The target is an antibiotic biosynthesis monooxygenase from Mesorhizobium.

Target sequence: MSKINQTVNGGSVFRVDKFVVPAGAREEILAKVRTTHELLRLQHGFVQDFLLEQFSGPGEFNLVTIVEWESQAAVDNVVPIVKDAHER

Starting nanobody, numbered sequentially along its chain: QVQLQESGGGLVQAGGSLRLSCAASGRTVRNDTMGWYRQAPGKERELVATILAYDITYYADSVRGRFTIARDNAKNTVYLQMNSLNPEDTAVYYCNAILYDPNTGRPEDYWGQGTQVTVSS

Predicted structure:
């Protein structure tokens, strides 16, 4: 079982991913992240999502994504689906 | 403490293939941003490939279509498969991980010692 970067709050589970995006790769990586979130929105247990781009100084955590899920099981089920889609 | 150990470098003829490995120890690197950089003599270190959360990947234009980055979480290891090598790929290749420090809340870069790849004509 893989561990994921997340915060648990009551019944909901929040998955938080932090990306340090190379300067020349911004547009390509953002497009891939948006496409991934389109897939996440279709999955069972999805509640809502946020894509947050950091604009401050040193560029740490250039992009933060947050996805709320109904349960840990929903999170666990989606990871292999997303990885398989990216391999195609 | 976190350590990254590269392996798999060596001498290869142009057109050949080579697979680099980066084994992480001291911490699980399951969904963290990891990547490969390279530095040829007299040149700046440059990004080659990176793998991010959800295994989203990015490649420098010079290697796109020839190199593949992948991770094996069971082995806590990231790989760089290098195909169709040419002499311009000759460099020291460094593994990088960006890991979140729970005490400071900031990401920190970790680097391996490097592994030499030499492509002869």
């Amino acid at each position: 079982m893989s561990k994921i970067n997340q915060t648990v709050n009551g019944g909901s589970v929040f998955r938080v991913d932090k990306f340090v995006v190379p300067a020349g790769a911004r547009e390509e990586i953002l497009a891939k992240v948006r496409t991934t979130h389109e897939l996440l929105r279709l999955q069972h247990g999805f509640v809502q999502d946020f894509l947050l781009e950091q604009f401050s100084g040193p560029g740490e955590f250039n992009l933060v994504t947050i996805v709320e899920w109904e349960s840990q099981a929903a999170v666990d089920n989606v990871v292999p689906i997303v990885k398989d889609a990216h391999e195609r | 403490q976190v350590q990254l150990q590269e392996s798999g470098g060596g001498l290869v003829q142009a057109g050949g293939s080579l697979r680099l490995s980066c084994a992480a120890s001291g911490r699980t690197v399951r969904n963290d941003t990891m990547g490969w950089y390279r530095q040829a003599p007299g040149k700046e270190r440059e990004l080659v490939a990176t793998i991010l959360a959800y295994d989203i990947t990015y490649y420098a234009d010079s290697v796109r279509g020839r190199f593949t980055i992948a991770r094996d979480n069971a082995k806590n290891t990231v790989y760089l498969q290098m195909n169709s090598l040419n002499p311009e790929d000759t460099a020291v290749y460094y593994c990088n991980a960006i890991l979140y420090d729970p005490n400071t809340g900031r990401p920190e870069d970790y680097w391996g010692q490097g592994t030499q790849v030499t492509v002869s004509s």

All structures and binding outcomes below are computed predictions, and none has been measured.

## Candidate 1: Leu52Arg and Arg106Asn

The starting nanobody, the first template, receives Leu52Arg in CDR2 and Arg106Asn in CDR3. Leu52 rests against target Phe19 and Ile29, while Arg106 forms a salt bridge with target Glu60. According to the structural model, the pair greatly decreases binding. No reliable pose emerges. Burying a charge and removing a salt bridge could both be costly, but their effects cannot be separated.

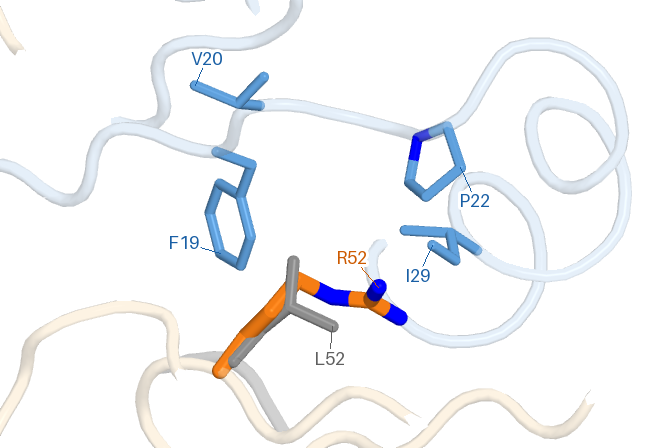
Leu52Arg overlaid on the template's pose, with the old side chain gray, the new one orange, and target Phe19, Val20, Pro22 and Ile29 blue. Throughout, dashed lines are the polar contacts of just the one model drawn; the description keeps to bonds found in a majority of the models.

## Candidate 2: Pro107Ile

Pro107Ile replaces a CDR3 proline that lies against target Glu60 and Phe61. The predicted complex is much looser than with the template. The binder cannot be placed with confidence, so contacts offer no explanation, though proline's ring may be needed to shape the loop.

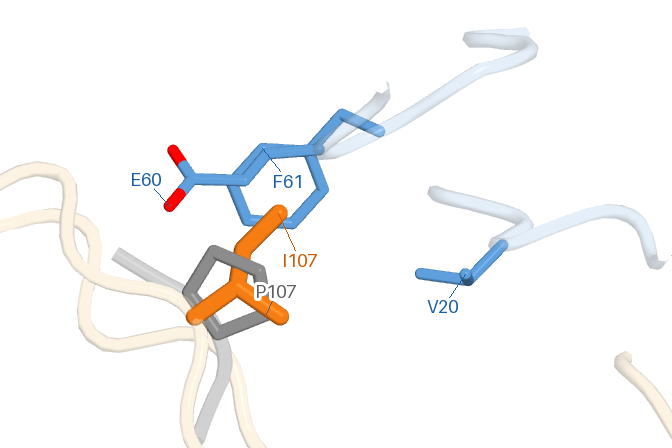
Pro107Ile overlaid on the template's pose, near target Val20, Glu60 and Phe61.

## Candidate 3: Tyr100Trp

Tyr100Trp enlarges a CDR3 aromatic residue that touches target Phe61. The computed verdict is a severely impaired binder. Its pose is uncertain, and a poor fit of the bulkier indole is only a possibility.

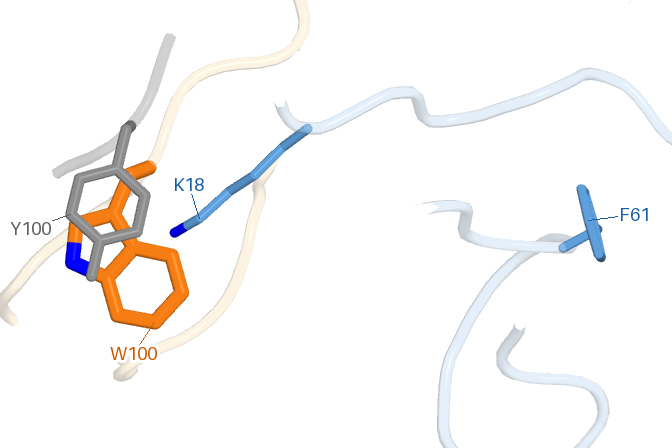
Tyr100Trp beside target Lys18 and Phe61.

## Candidate 4: Pro107Val

Pro107Val substitutes a small branched residue for the proline contacting target Glu60 and Phe61. In the model, this edit decreases binding. There is again no dependable pose. Like isoleucine, valine supplies hydrophobic surface without proline's backbone constraint, which suggests that the constraint matters.

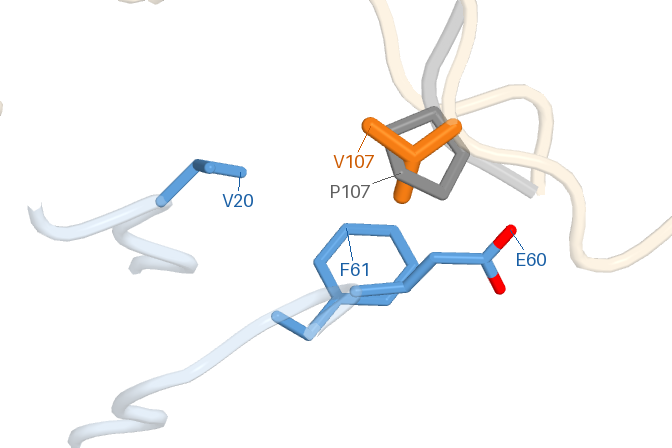
Pro107Val overlaid on the template's pose, near target Val20, Glu60 and Phe61.

## Candidate 5: Tyr100Glu

Tyr100Glu exchanges the ring that meets target Phe61 for an acidic side chain. The complex is predicted to be much tighter, and this candidate becomes the template.

Glu100 still touches target Phe61, reaches target Met1 and forms a salt bridge with target Lys18. Elsewhere, binder Asp55 pairs with target Lys83, and CDR3 adds packing at target Gly59 and Glu60. The gain probably comes from complementing the charge of Lys18, which neither tyrosine nor tryptophan can do.

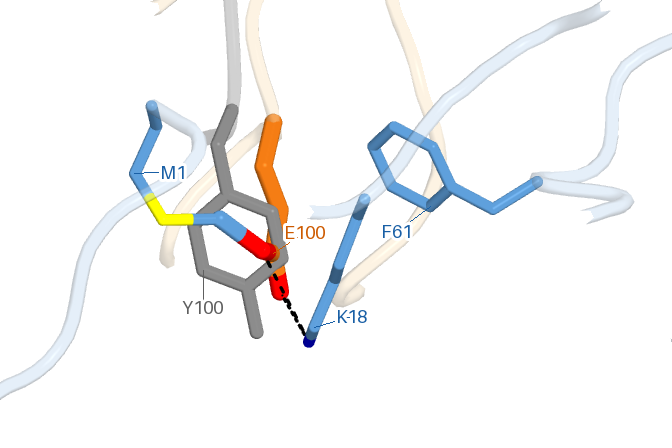
Tyr100Glu with target Met1, Lys18 and Phe61.

## Candidate 6: Ile56His

Ile56His alters a CDR2 residue nestled against the target's helical residues Lys32, Val33 and His86. The predicted verdict is a strongly impaired binder. In a shifted pose, His56 touches target Phe19 and hydrogen-bonds to His86 but leaves Lys32 and Val33, while binder Tyr54 loses target Thr36 and Leu40. A polar ring seems to fit poorly in isoleucine's place.

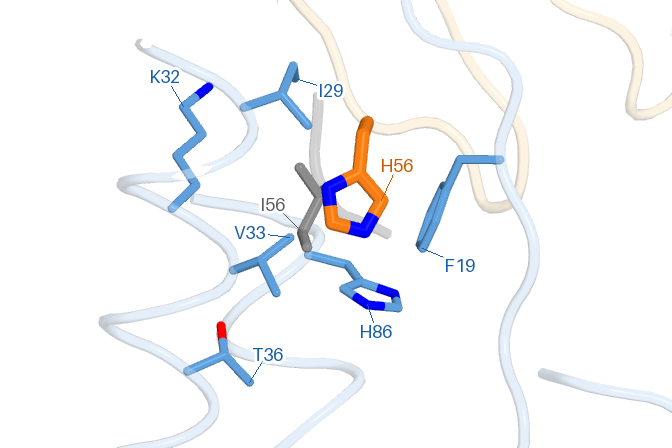
Ile56His among target Phe19, Lys32, Val33 and His86.

## Candidate 7: Tyr54Lys

Tyr54Lys replaces a CDR2 ring that sits against target Arg15, Thr36, Leu40 and Val82, with a backbone hydrogen bond to target His86. Modelled binding decreases sharply. Lys54 forms a salt bridge with target Asp17 but lies near the like-charged Arg15, and the pose shifts. The new ion pair apparently cannot offset that repulsion and the lost ring packing.

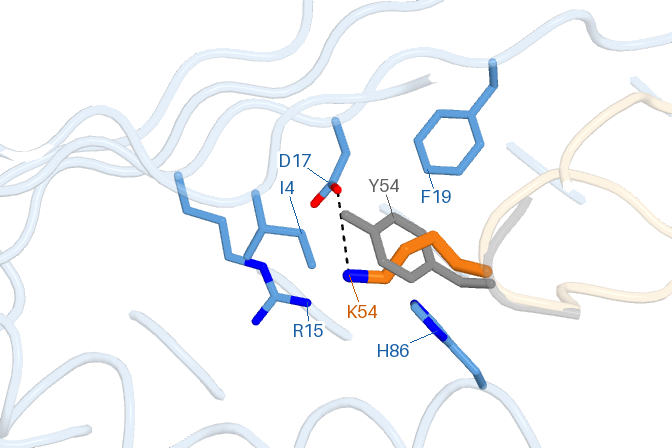
Tyr54Lys near target Arg15, Asp17, Phe19 and His86, with the template overlaid on the new pose.

## Candidate 8: Glu100Leu

Glu100Leu puts a hydrophobic residue where glutamate pairs with target Lys18 and touches target Met1 and Phe61. The complex is expected to be far looser than with the template. Leu100 only grazes Phe61, the salt bridge disappears and the binder shifts. Because leucine is similar in size, the result points to charge as glutamate's main contribution.

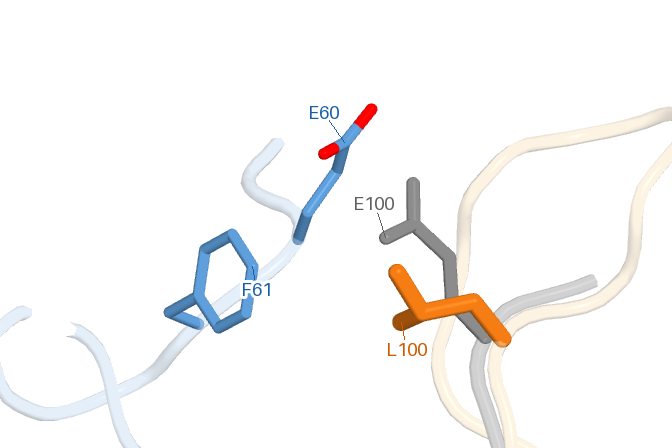
Glu100Leu near target Glu60 and Phe61, with the template overlaid on the new pose.

## Candidate 9: Pro107Phe

Pro107Phe replaces the proline, now in contact with target Val20, Gly59, Glu60 and Phe61, with an aromatic residue. The computed verdict is an impaired binder. Phe107 meets target Lys18, Glu60 and Phe61 and makes a backbone hydrogen bond to Glu60. However, binder Glu100 loses its packing and binder Asp55 its salt bridge, so the ring may disturb more than it adds.

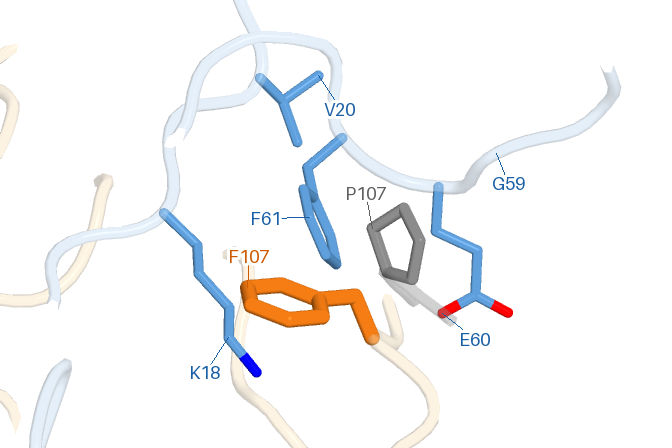
Pro107Phe with target Lys18, Val20, Gly59, Glu60 and Phe61.

## Candidate 10: Thr33Gln

Thr33Gln lengthens a CDR1 residue that has no consistent contact with the target. According to the model, the edit increases binding, and it joins the template. Gln33 lies against target Val20 and hydrogen-bonds to its backbone. The longer amide side chain probably spans a gap that threonine cannot.

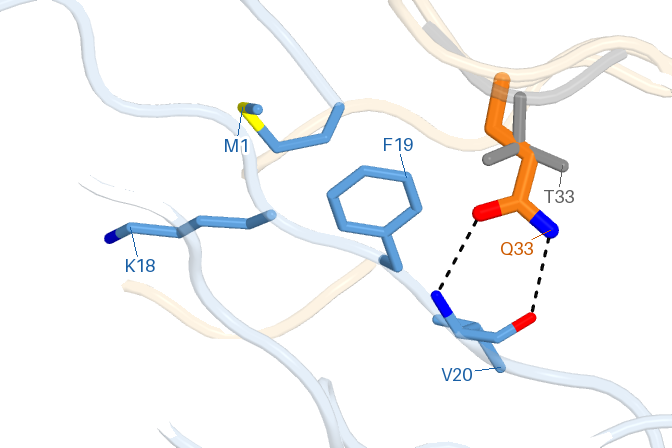
Thr33Gln beside target Lys18, Phe19 and Val20.

## Candidate 11: Leu52Phe and Asp55Trp

Leu52Phe and Asp55Trp add two aromatic residues to CDR2. Leu52 contacts target Phe19 and Ile29, and Asp55 pairs with target Lys83. The predicted complex is tighter, and both edits are carried forward.

Phe52 keeps leucine's partners, while Trp55 trades the salt bridge for packing against the target's helical residues Val79, Lys83 and His86. Greater burial of nonpolar surface is a plausible cause, although neither edit is tested alone.

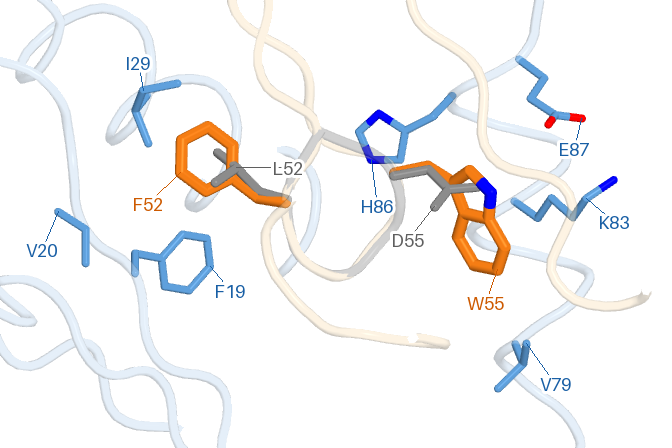
Leu52Phe and Asp55Trp with target Phe19, Ile29, Val79, Lys83 and His86.

## Candidate 12: Arg27His and Tyr58Phe

Arg27His changes a CDR1 residue that only brushes target Met1, and Tyr58Phe removes the hydroxyl from a CDR2 ring lying on target Ala25, Glu28 and Ile29. The predicted verdict is a roughly equivalent binder, and the template stays. His27 makes no lasting contact and Phe58 keeps the same partners, suggesting that the hydroxyl contributes little.

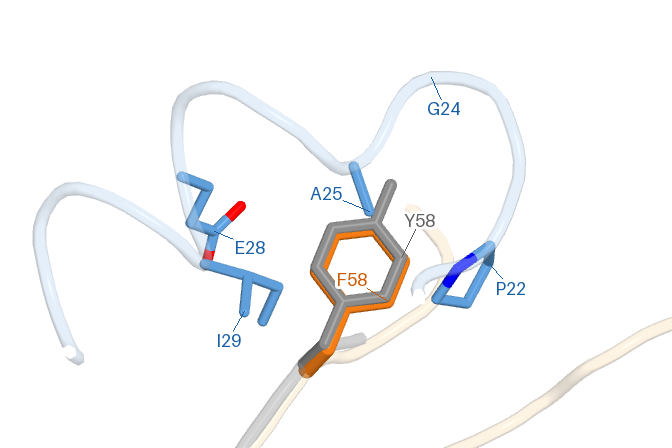
Tyr58Phe beside target Ala25, Glu28 and Ile29.

## Candidate 13: Tyr54Glu

Tyr54Glu places an acid where the ring contacts target Arg15, Thr36, Leu40 and Val82. The model indicates a large decrease in binding. Glu54 forms a salt bridge with Arg15 and touches target Lys83, but gives up the ring's other packing partners. With both charges faring poorly, this site appears to depend more on aromatic bulk than on ion pairing.

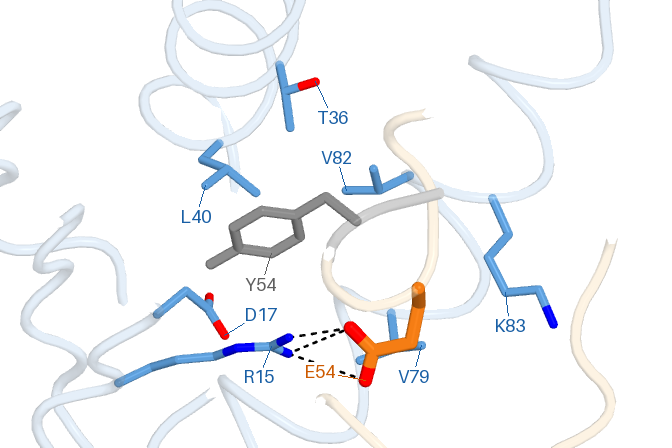
Tyr54Glu among target Arg15, Thr36, Leu40, Val82 and Lys83.

## Candidate 14: Phe52Met and Trp55Ser

Phe52Met removes the ring at target Phe19 and Ile29, and Trp55Ser removes the one at target Val79, Lys83 and His86. The modelled complex is looser than with the template. Met52 retains both partners, whereas Ser55 only skims target His86 and Glu87, and binder Asn31 loses a hydrogen bond to target Arg15. Lost indole packing may contribute, but the edits are not separated.

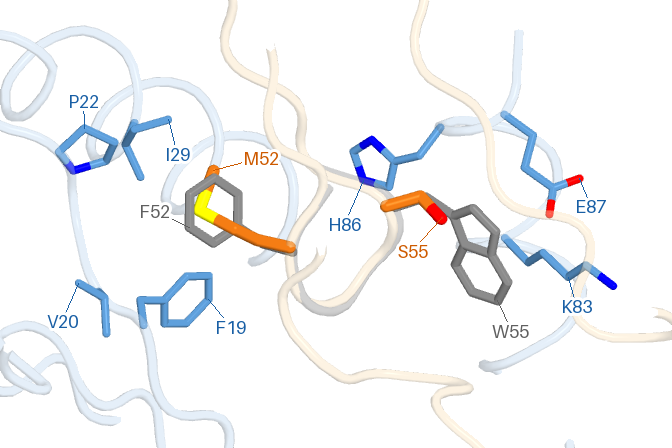
Phe52Met and Trp55Ser with target Phe19, Ile29, Lys83, His86 and Glu87.

## Candidate 15: Thr57Gln

Thr57Gln changes a CDR2 residue whose backbone hydrogen-bonds to target Lys32. The computed verdict is an essentially equivalent binder, so the template is kept. Gln57 preserves that bond, which probably explains the tolerance, although binder Tyr54 loses its backbone bond to target His86.

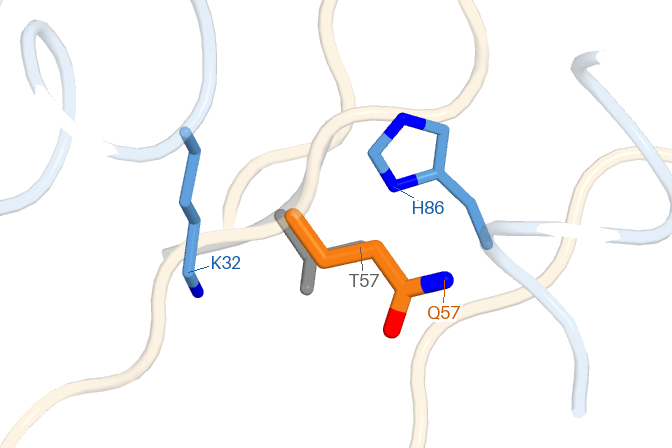
Thr57Gln near target Lys32 and His86.

## Candidate 16: Ile56Phe

Ile56Phe enlarges the side chain resting on target Lys32 and Val33. According to the model, binding decreases greatly. Phe56 keeps both contacts and adds target Phe19, Thr36 and His86, but binder Tyr54 loses Thr36 and binder Tyr58 loses target Ile29. As with histidine, a ring here seems to displace its neighbours.

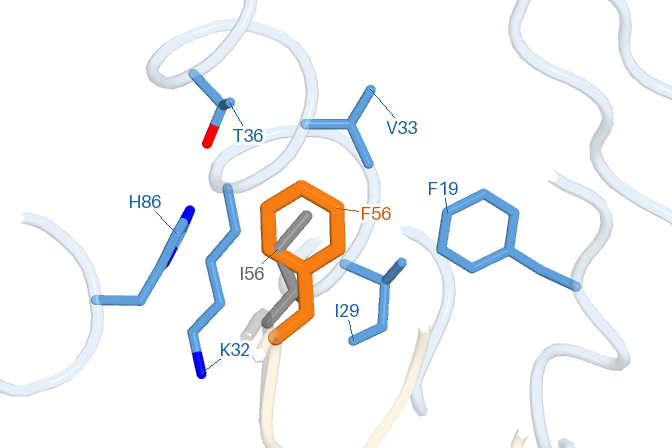
Ile56Phe among target Phe19, Ile29, Lys32, Val33, Thr36 and His86.

## Candidate 17: Thr28Ile

Thr28Ile adds hydrophobicity at a CDR1 position with no persistent target contact. The predicted complex is about as tight as with the template, which is retained. Ile28 also fails to engage the target, the likely reason that little changes.

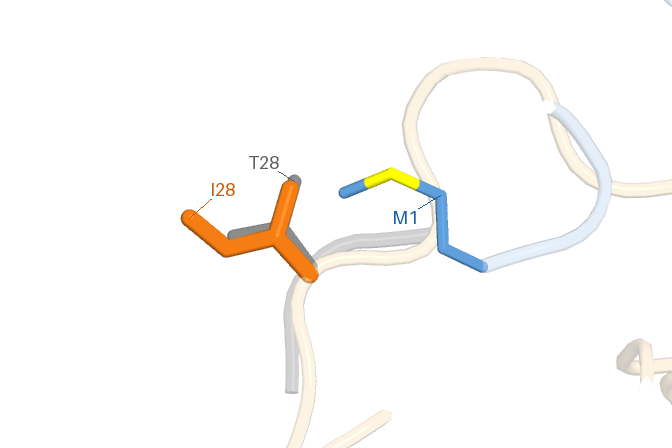
Thr28Ile with target Met1.

## Candidate 18: Tyr54Trp

Tyr54Trp expands the ring that meets target Arg15, Thr36, Leu40 and Val82. The predicted verdict is a comparable binder, and the edit is not adopted. Trp54 keeps these partners and the backbone bond to target His86, adding target Val78 and Val79 and a hydrogen bond to target Asp17. Either ring apparently supplies the essential packing, and the extra contacts bring no clear benefit.

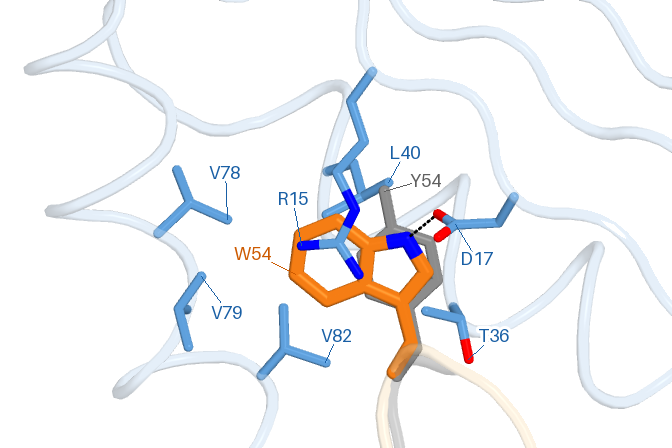
Tyr54Trp among target Arg15, Asp17, Thr36, Leu40, Val78, Val79 and Val82.

## Final design and target preferences

The best design is candidate 11, which carries Thr33Gln, Leu52Phe, Asp55Trp and Tyr100Glu. It has a confidently modelled interface and is predicted to bind far better than the starting nanobody.

Final sequence: QVQLQESGGGLVQAGGSLRLSCAASGRTVRNDQMGWYRQAPGKERELVATIFAYWITYYADSVRGRFTIARDNAKNTVYLQMNSLNPEDTAVYYCNAILEDPNTGRPEDYWGQGTQVTVSS

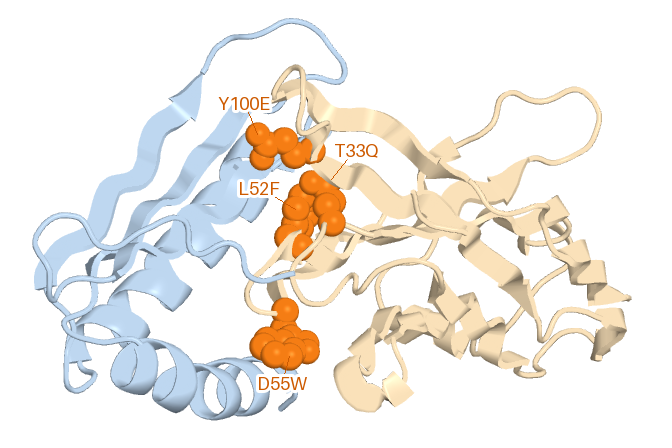
The whole final complex, with the target pale blue, the binder pale orange and side chains that differ from the start as orange spheres.

The predictions favor a largely aromatic CDR2 against the target's helices and adjacent strand. Binder position 54 does best with tyrosine or tryptophan, and position 56 with the compact isoleucine. Binder Phe52 and Trp55 are favored as a pair, while position 58 appears to accept tyrosine or phenylalanine.

Around this core, the models favor binder Glu100 to pair with target Lys18, binder Gln33 to reach the backbone of target Val20, and binder Pro107 against target Glu60 and Phe61. Binder Arg64 and Arg106 form salt bridges with target Glu28 and Glu60, respectively, though neither is tested alone. Binder positions 27, 28 and 57 tolerate the edits tried.

The changes to avoid in the binder, according to these predictions, are a charge at 54, a ring at 56, a hydrophobic residue at 100 and replacement of proline at 107. New contacts tend to help only when the existing packing around them stays in place.